# A minibinder against a TonB C-terminal domain-containing protein

Our target was a TonB C-terminal domain-containing protein from Sphingomonadales.

Target sequence: MSRLAALLLMTGGFTAPAPPPQQTATIDWSSLPDLPYRAPPRLSRDMHDFAFREARSRSCPIADPNSGQWRMQVDIAVLVDGSGVVRVAVPRAIDCPTVEQYAAGLATAFAQNNLLPRESRTPQWYRTSLSFAWPQ

Starting binder: DREDWLSKPKFYFFFNFFNQFGYYNDSNDKRFLPDDSDEFLKLFDEVLKIGSKIYKMYKNGPDDKDELDDLIDEFIDLAIPLWKYLASQ

Backbone model:
């Protein structure tokens, strides 16, 4: 099953009660446990390229404009249910909405069938990060 | 292939934001939505309508990939200010 198909299945079949409200501004990022990946995700060249082009076309803030390299780290809060299914991913706001949401979507896909067993049987929030850089 | 590349990354944006947005919209908790902004509520409604159309086209296998791509671009342009507002709350 492709990662896009997995995302569609999660969104199309979800009938659970609405989760507690969780806004980026109200998330206590320091308290979130790290998302326990079975295999650490790797960003492809195309993923780095897209993030860079989006950040440039949208005039997102540039970290270190004197460097020869563009960089952007996106923190993502991920709600995982007891069966290991990602229910929602909320990116930390860094004034680059397109890259923020793209990173959250990638994090969801990377988590698919890629989480170590967890002790909790109830939905639990985790933290993960994706770091984009260009050129590679 | 430029069309395939642009469509695929924009789908990650679309699916994540639409899923995140659907979570907040299904809540009866008004803390997600400002009570007193007609402009925001209008934008909110437009994003839902376009997003639902995109979702149906994707699920059903779109006959017109250019139409789907154009709708996703429109969705993104509407979602950016909406997300900026929601993220500031």
């Amino acid at each position: 099953m492709s990662r896009l198909a997995a995302l569609l299945l999660m969104t199309g079949g979800f009938t659970a009660p609405a989760p507690p409200p969780q806004q980026t501004a109200t998330i206590d990022w320091s308290s979130l446990p790290d998302l326990p990946y079975r295999a650490p995700p790797r960003l492809s060249r195309d993923m780095h390229d897209f993030a860079f082009r989006e950040a440039r076309s949208r005039s997102c803030p540039i970290a270190d404009p004197n460097s020869g390299q563009w960089r952007m780290q996106v923190d993502i809060a991920v709600l995982v249910d007891g069966s290991g299914v990602v229910r929602v991913a909320v990116p930390r706001a860094i004034d680059c909405p397109t890259v923020e949401q793209y990173a959250a979507g990638l994090a969801t896909a990377f988590a698919q069938n890629n989480l170590l067993p967890r002790e909790s049987r109830t939905p639990q929030w985790y933290r993960t990060s994706l770091s984009f850089a260009w050129p590679q | 292939d430029r069309e395939d590349w642009l469509s695929k990354p924009k789908f990650y944006f679309f699916f994540n934001f639409f899923n995140q947005f659907g979570y907040y919209n299904d809540s009866n908790d008004k803390r997600f939505l400002p009570d007193d902004s007609d402009e925001f509520l209008k934008l909110f409604d437009e994003v839902l309508k376009i997003g639902s159309k995109i979702y149906k086209m994707y699920k059903n296998g779109p006959d017109d990939k250019d139409e789907l791509d154009d709708l996703i671009d429109e969705f993104i342009d509407l979602a950016i200010p909406l997300w900026k507002y929601l993220a500031s709350q």

Every structure and binding outcome here came from prediction, and none from measurement.

## Helix 1 facing the target's V88 and Q101

When Y23D and F32W were introduced into the binder, predicted binding weakened against the starting design, our first incumbent. Y23 had rested on the target's V88, whereas aspartate only grazed the stretch from F14 to A18. In the binder's loop, W32 traded contact with target P21 for P20 and a backbone hydrogen bond to Q22. The pose shifted, and binder W5 lost target F50 and R53. Losing nonpolar contact may have hurt, but we could not separate the substitutions.

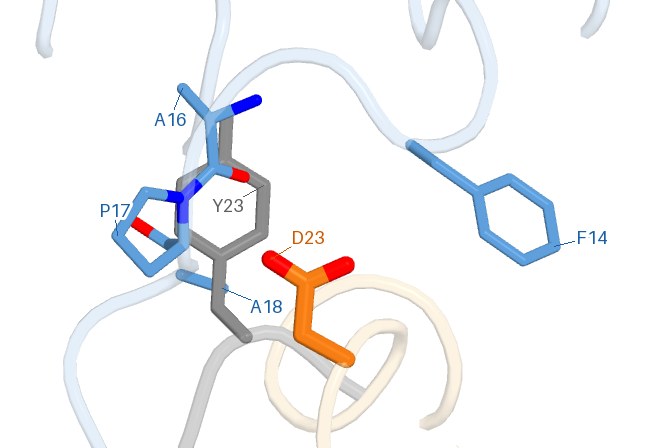
Y23D near target F14, A16, P17 and A18, with the old binder laid onto the new pose, the old side chain gray, the new one orange and target residues blue. Each close-up shows one of several predicted models, with close polar atoms joined by dashes; the text counts only contacts that most of the models share.

For the binder carrying F17L, predicted association was strongly disfavored relative to the incumbent. F17, on helix 1, had lain against the target's Q101, and with leucine no reliable pose emerged. Leucine is also hydrophobic, so the ring's flat shape may have mattered.

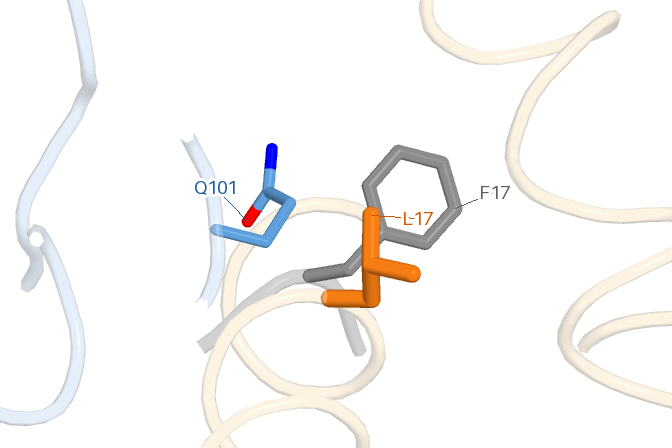
F17L beside target Q101.

If you made F17Y and F32A together, predicted binding went sharply down. This variant could not be placed with confidence either. Tyrosine added a hydroxyl to the ring that had met target Q101, and alanine removed the ring that had met target P21. Either could have been responsible.

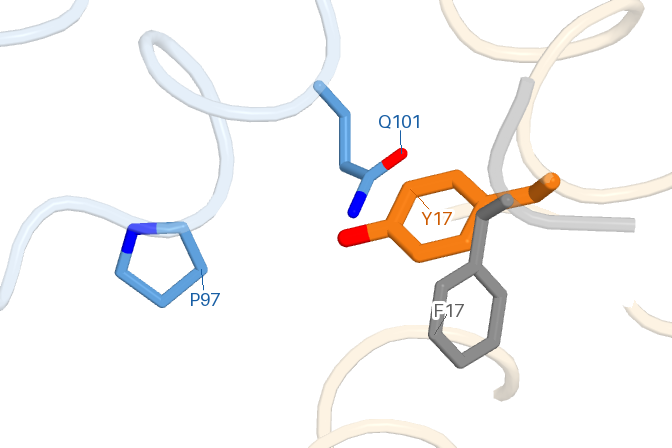
F17Y beside target P97 and Q101.

Next we modeled N16S, and it appeared to impair binding severely. This helix 1 asparagine had hydrogen-bonded to the target's Q101 and A89 backbone while nestling against A104 and G105. Serine gave no dependable pose, probably because its short side chain could not bridge those partners as the amide had.

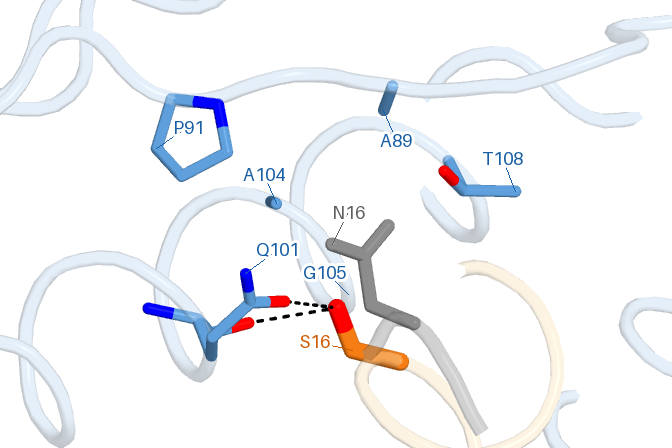
N16S among target A89, P91, Q101, A104, G105 and T108.

## Helix 1, the following loop and helix 3

The P9H and Y12I substitutions boosted predicted affinity, and this variant became the incumbent. H9 kept proline's contacts with target F50 and Y102, reached M47, and added a hydrogen bond to Y102. I12 stayed against target Y102, G105 and L106 but let go of L4 and L7. As the pose shifted, binder F13 gained target F50 and Y102, and binder F17 gained P97. Replacing proline may also have steadied helix 1, though neither substitution was tested alone.

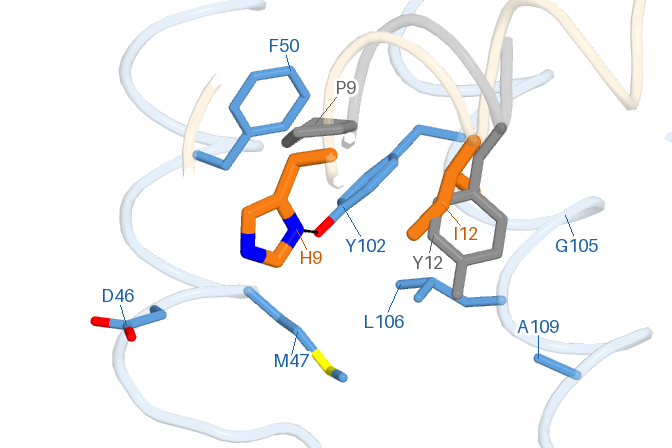
P9H and Y12I with target M47, F50, Y102, G105 and L106.

With Y23I and D29E introduced, predicted binding became far weaker, and no trustworthy pose remained. In the incumbent, Y23 lay against target A18, P19, L79 and V88, while the binder's loop residue D29 had no lasting contact. That made the lost ring the likelier cause, without proving it.

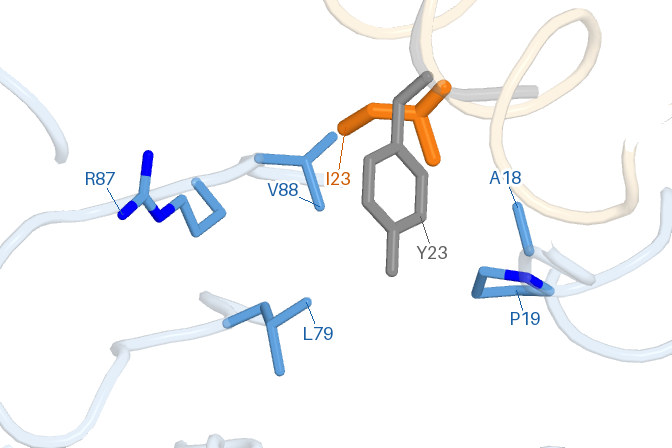
Y23I near target A18, P19, L79 and V88, with the variant laid onto the earlier design's pose.

For the variant carrying I12P and S27D, modeled association was heavily disfavored. Proline touched the same target residues as isoleucine, Y102, G105 and L106, and position 27 gave up only a glancing contact. But the pose moved, with binder H9 losing its packing against target Y102 and binder F17 losing P97. Proline lacks the backbone NH that a helix needs, so it may have distorted helix 1, although the aspartate could have contributed.

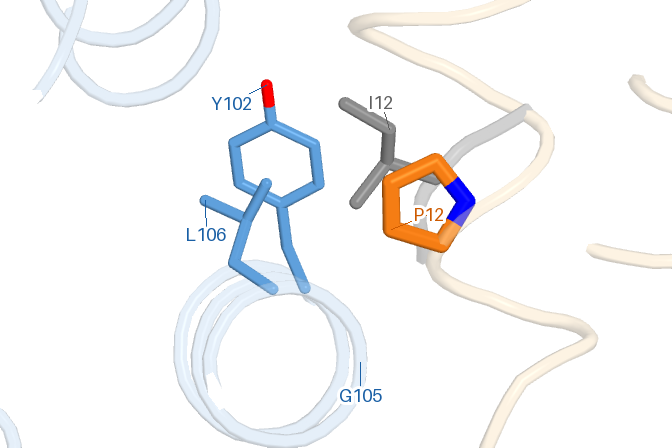
I12P against target Y102, G105 and L106.

If you made N28A, predicted binding stayed about where it was, and the incumbent stood. This loop asparagine had only brushed the target's P20 and P21, and alanine made no consistent contact. The amide seemed dispensable.

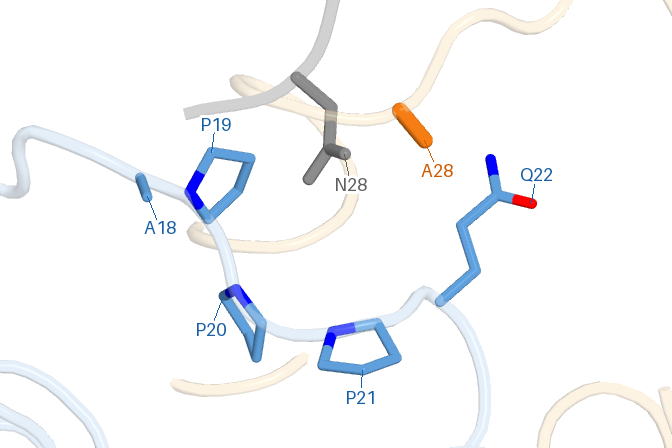
N28A near the target stretch from A18 to Q22.

We then modeled N28L with D77E, and the pair appeared to enhance binding, giving us a new incumbent. L28 had no stable contact with the target. On helix 3, D77 had been only just within reach of the target's R58, and E77 formed a salt bridge with it. Glutamate's extra length offered a plausible explanation, but the pose also shifted, and an indirect role for leucine remained possible.

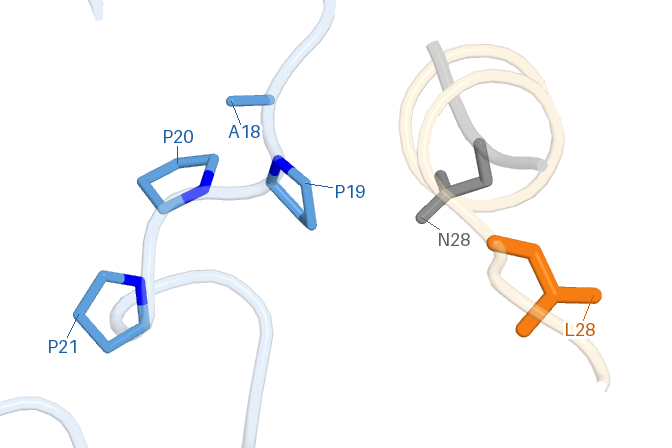
N28L near target A18, P19, P20 and P21.

## The edges of the interface

The L6E and S27N substitutions badly compromised predicted affinity. L6, early in helix 1, had leaned on the target's F50. Glutamate made a salt bridge with target R53 instead, in a different pose, while position 27 lost a faint contact with target Q23. Perhaps an exposed charge pair was poor compensation for hydrophobic packing, though the two effects were entangled.

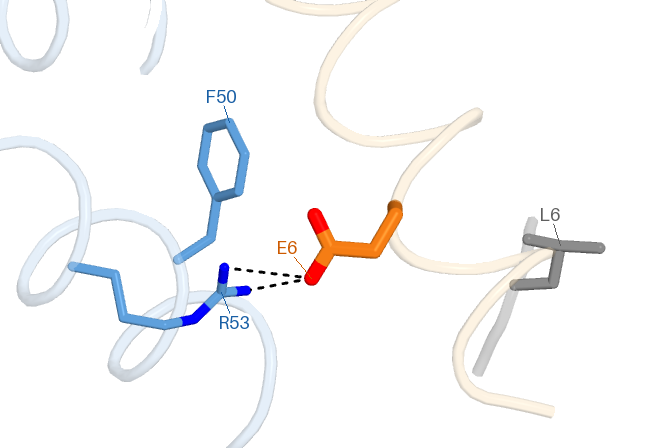
L6E near target F50 and R53, with the old binder laid onto the new pose.

When Y23Q was introduced alone, predicted binding weakened greatly. Tyrosine had covered target P20, L79 and V88, whereas glutamine merely skimmed A18, R87 and V88. The effects spread: binder Q20 came away from target V88 and V90, and binder W83 lost its hydrogen bond to E100. A flexible polar side chain apparently could not replace the ring on this nonpolar patch.

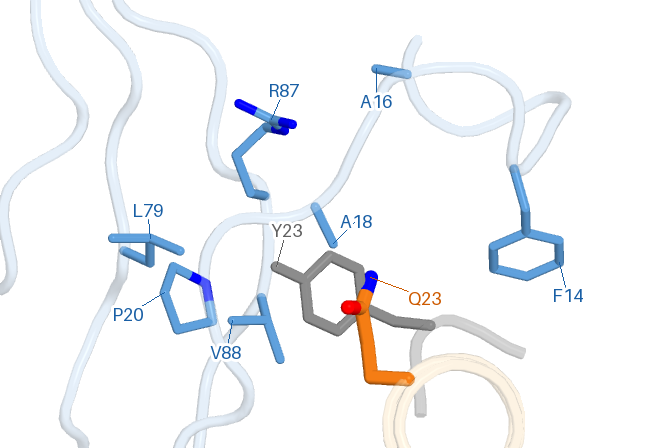
Y23Q near target A18, P20, L79, R87 and V88.

For the binder carrying Y23N, predicted association was likewise far less favorable. The shorter amide kept no regular contact with the target. Binder Q20 again left target V88 and V90, and although it found a hydrogen bond to the A89 backbone, binder N19 lost its own to the R87 backbone. So the tyrosine seemed to help hold its neighbors in place.

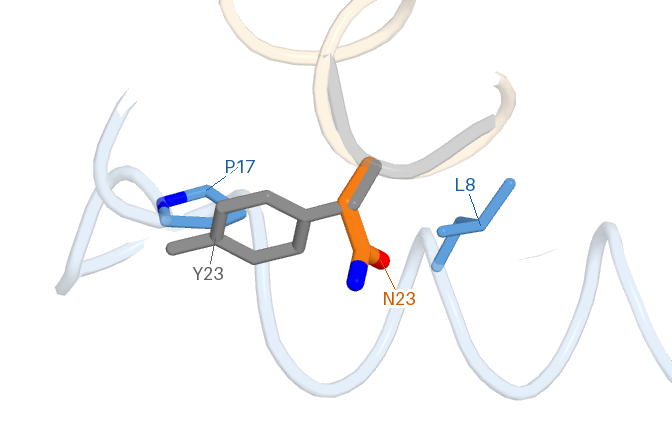
Y23N with target L8 and P17, with the old binder laid onto the new pose.

If you made A87L, on helix 3, predicted binding fell steeply. Alanine had lightly touched target A25 and A93, and leucine just grazed T24. The binder shifted, gaining contacts with target L4 and L8, but its F17 lost P97, its Q20 lost V88, and its W83 lost the hydrogen bond to E100. The added bulk may have displaced it, though the local contacts alone did not explain so large a drop.

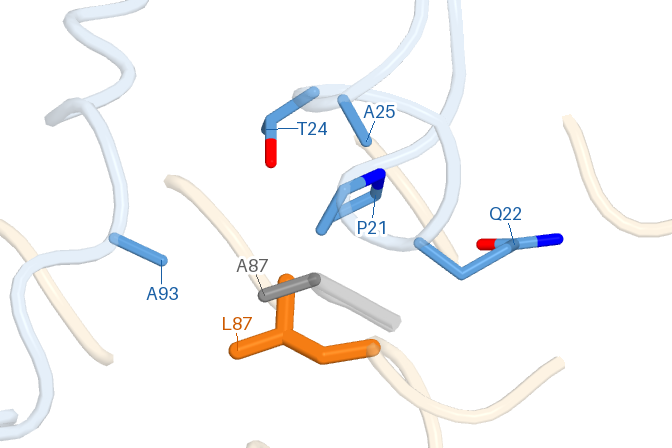
A87L near target T24, A25 and A93.

## Along the contact face of helix 1

We modeled F17H next, and it appeared to damage binding severely. Phenylalanine had been resting on target P97 and Q101, and histidine yielded no credible pose. Taken with the leucine and tyrosine variants, this suggested that the site preferred a ring both flat and wholly nonpolar.

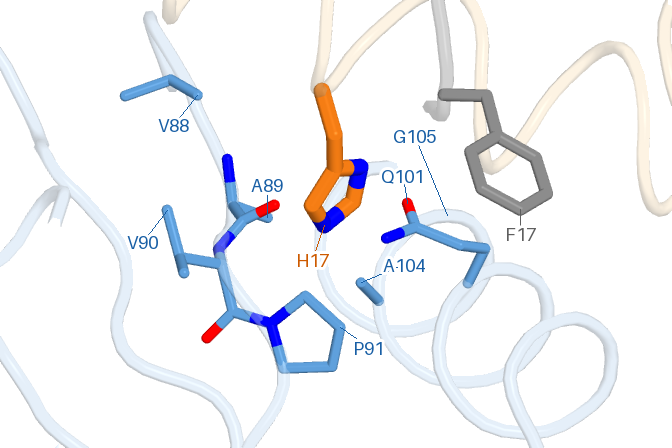
F17H near target V90, P91, Q101 and A104, with the variant laid onto the earlier design's pose.

The F13I substitution raised predicted affinity, and the variant took over as incumbent. Isoleucine retained phenylalanine's contacts with target F50 and Y102, gave up Q101, and picked up E54 and T98. Binder N16 now packed against target Q101, although binder I12 lost L106. The compact, branched side chain may have let helix 1 seat more snugly.

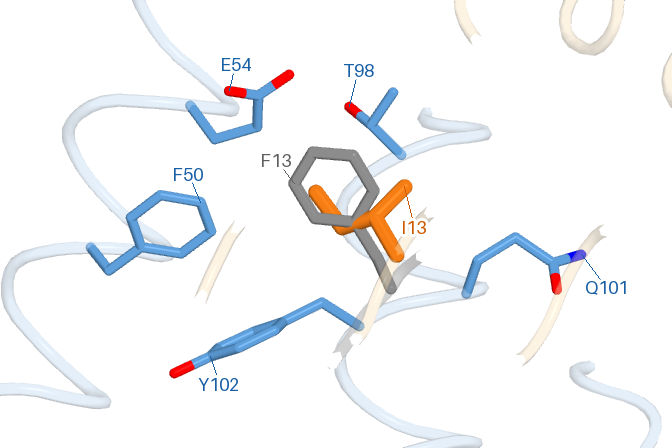
F13I among target F50, E54, T98, Q101 and Y102.

With W5M introduced, predicted binding stayed about the same, so the incumbent remained. Tryptophan had hydrogen-bonded to the target's D46 and lain against both D46 and F50. Methionine kept only the packing against D46, which suggested that the other interactions added little.

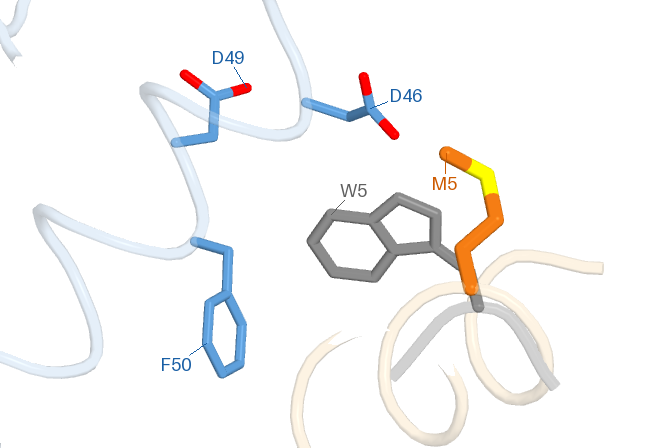
W5M beside target D46, D49 and F50.

For the binder carrying W5F, modeled association was on par with the incumbent, and this substitution was not kept either. Phenylalanine also touched only target D46. It has no ring NH to donate, so again the hydrogen bond appeared optional.

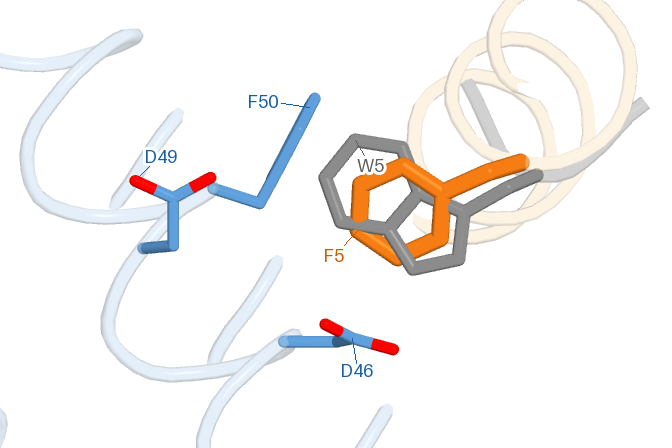
W5F beside target D46, D49 and F50.

If you made F21I and S27D, predicted binding went down. Neither side chain at binder position 21 engaged the target consistently, and S27 had only brushed target P20, a contact aspartate lost. Yet the pose moved, and binder N16 and F17 lost their packing against target Q101 and P97, respectively. The effect was presumably indirect, and the contacts did not reveal which substitution caused it.

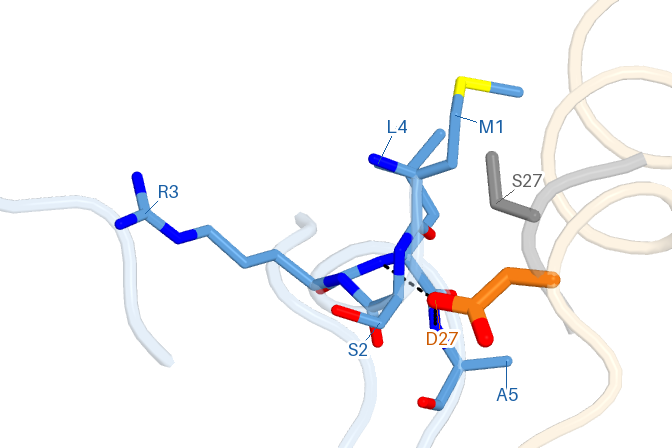
S27D with the target stretch from M1 to A5, with the old binder laid onto the new pose.

## The interface as a whole

The best design carried P9H, Y12I, F13I, N28L and D77E. It was predicted to bind far better than the starting design, with a confidently modeled interface.

Final binder: DREDWLSKHKFIIFFNFFNQFGYYNDSLDKRFLPDDSDEFLKLFDEVLKIGSKIYKMYKNGPDDKDELDDLIDEFIELAIPLWKYLASQ

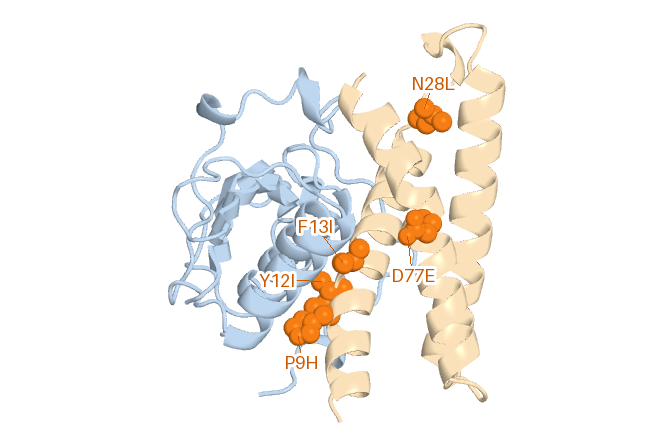
The final complex, with the target pale blue, the binder pale orange and the side chains that differ from the start as orange spheres.

So what did this target want? Above all, the predictions favored keeping the binder's N16, F17 and Y23. Position 16 called for an amide bridging target A89 and Q101, position 17 for a nonpolar ring against P97 and Q101, and position 23 for a large aromatic over L79 and V88. Around them, binder N19 and Q20 supplied hydrogen bonds to the target's R87 backbone and Q101.

Toward target F50 and Y102, the predictions favored isoleucine at binder position 13, along with H9 and I12 as a pair and a retained hydrophobic L6. On helix 3, I80, W83 and K84 gathered around target P97, though they were never varied, and E77, introduced with L28, reached target R58. Binder position 5 tolerated other large hydrophobic residues, and position 28 tolerated alanine.

The predictions argued against shortening N16, replacing F17, putting polar amides at position 23 or adding bulk at position 87. Less certainly, since these came in paired substitutions, they discouraged proline at position 12, a charge at position 6 and replacing S27. They favored a binder with helix 1 closely seated on the target, and a new hydrogen bond or salt bridge did not make up for unsettling it.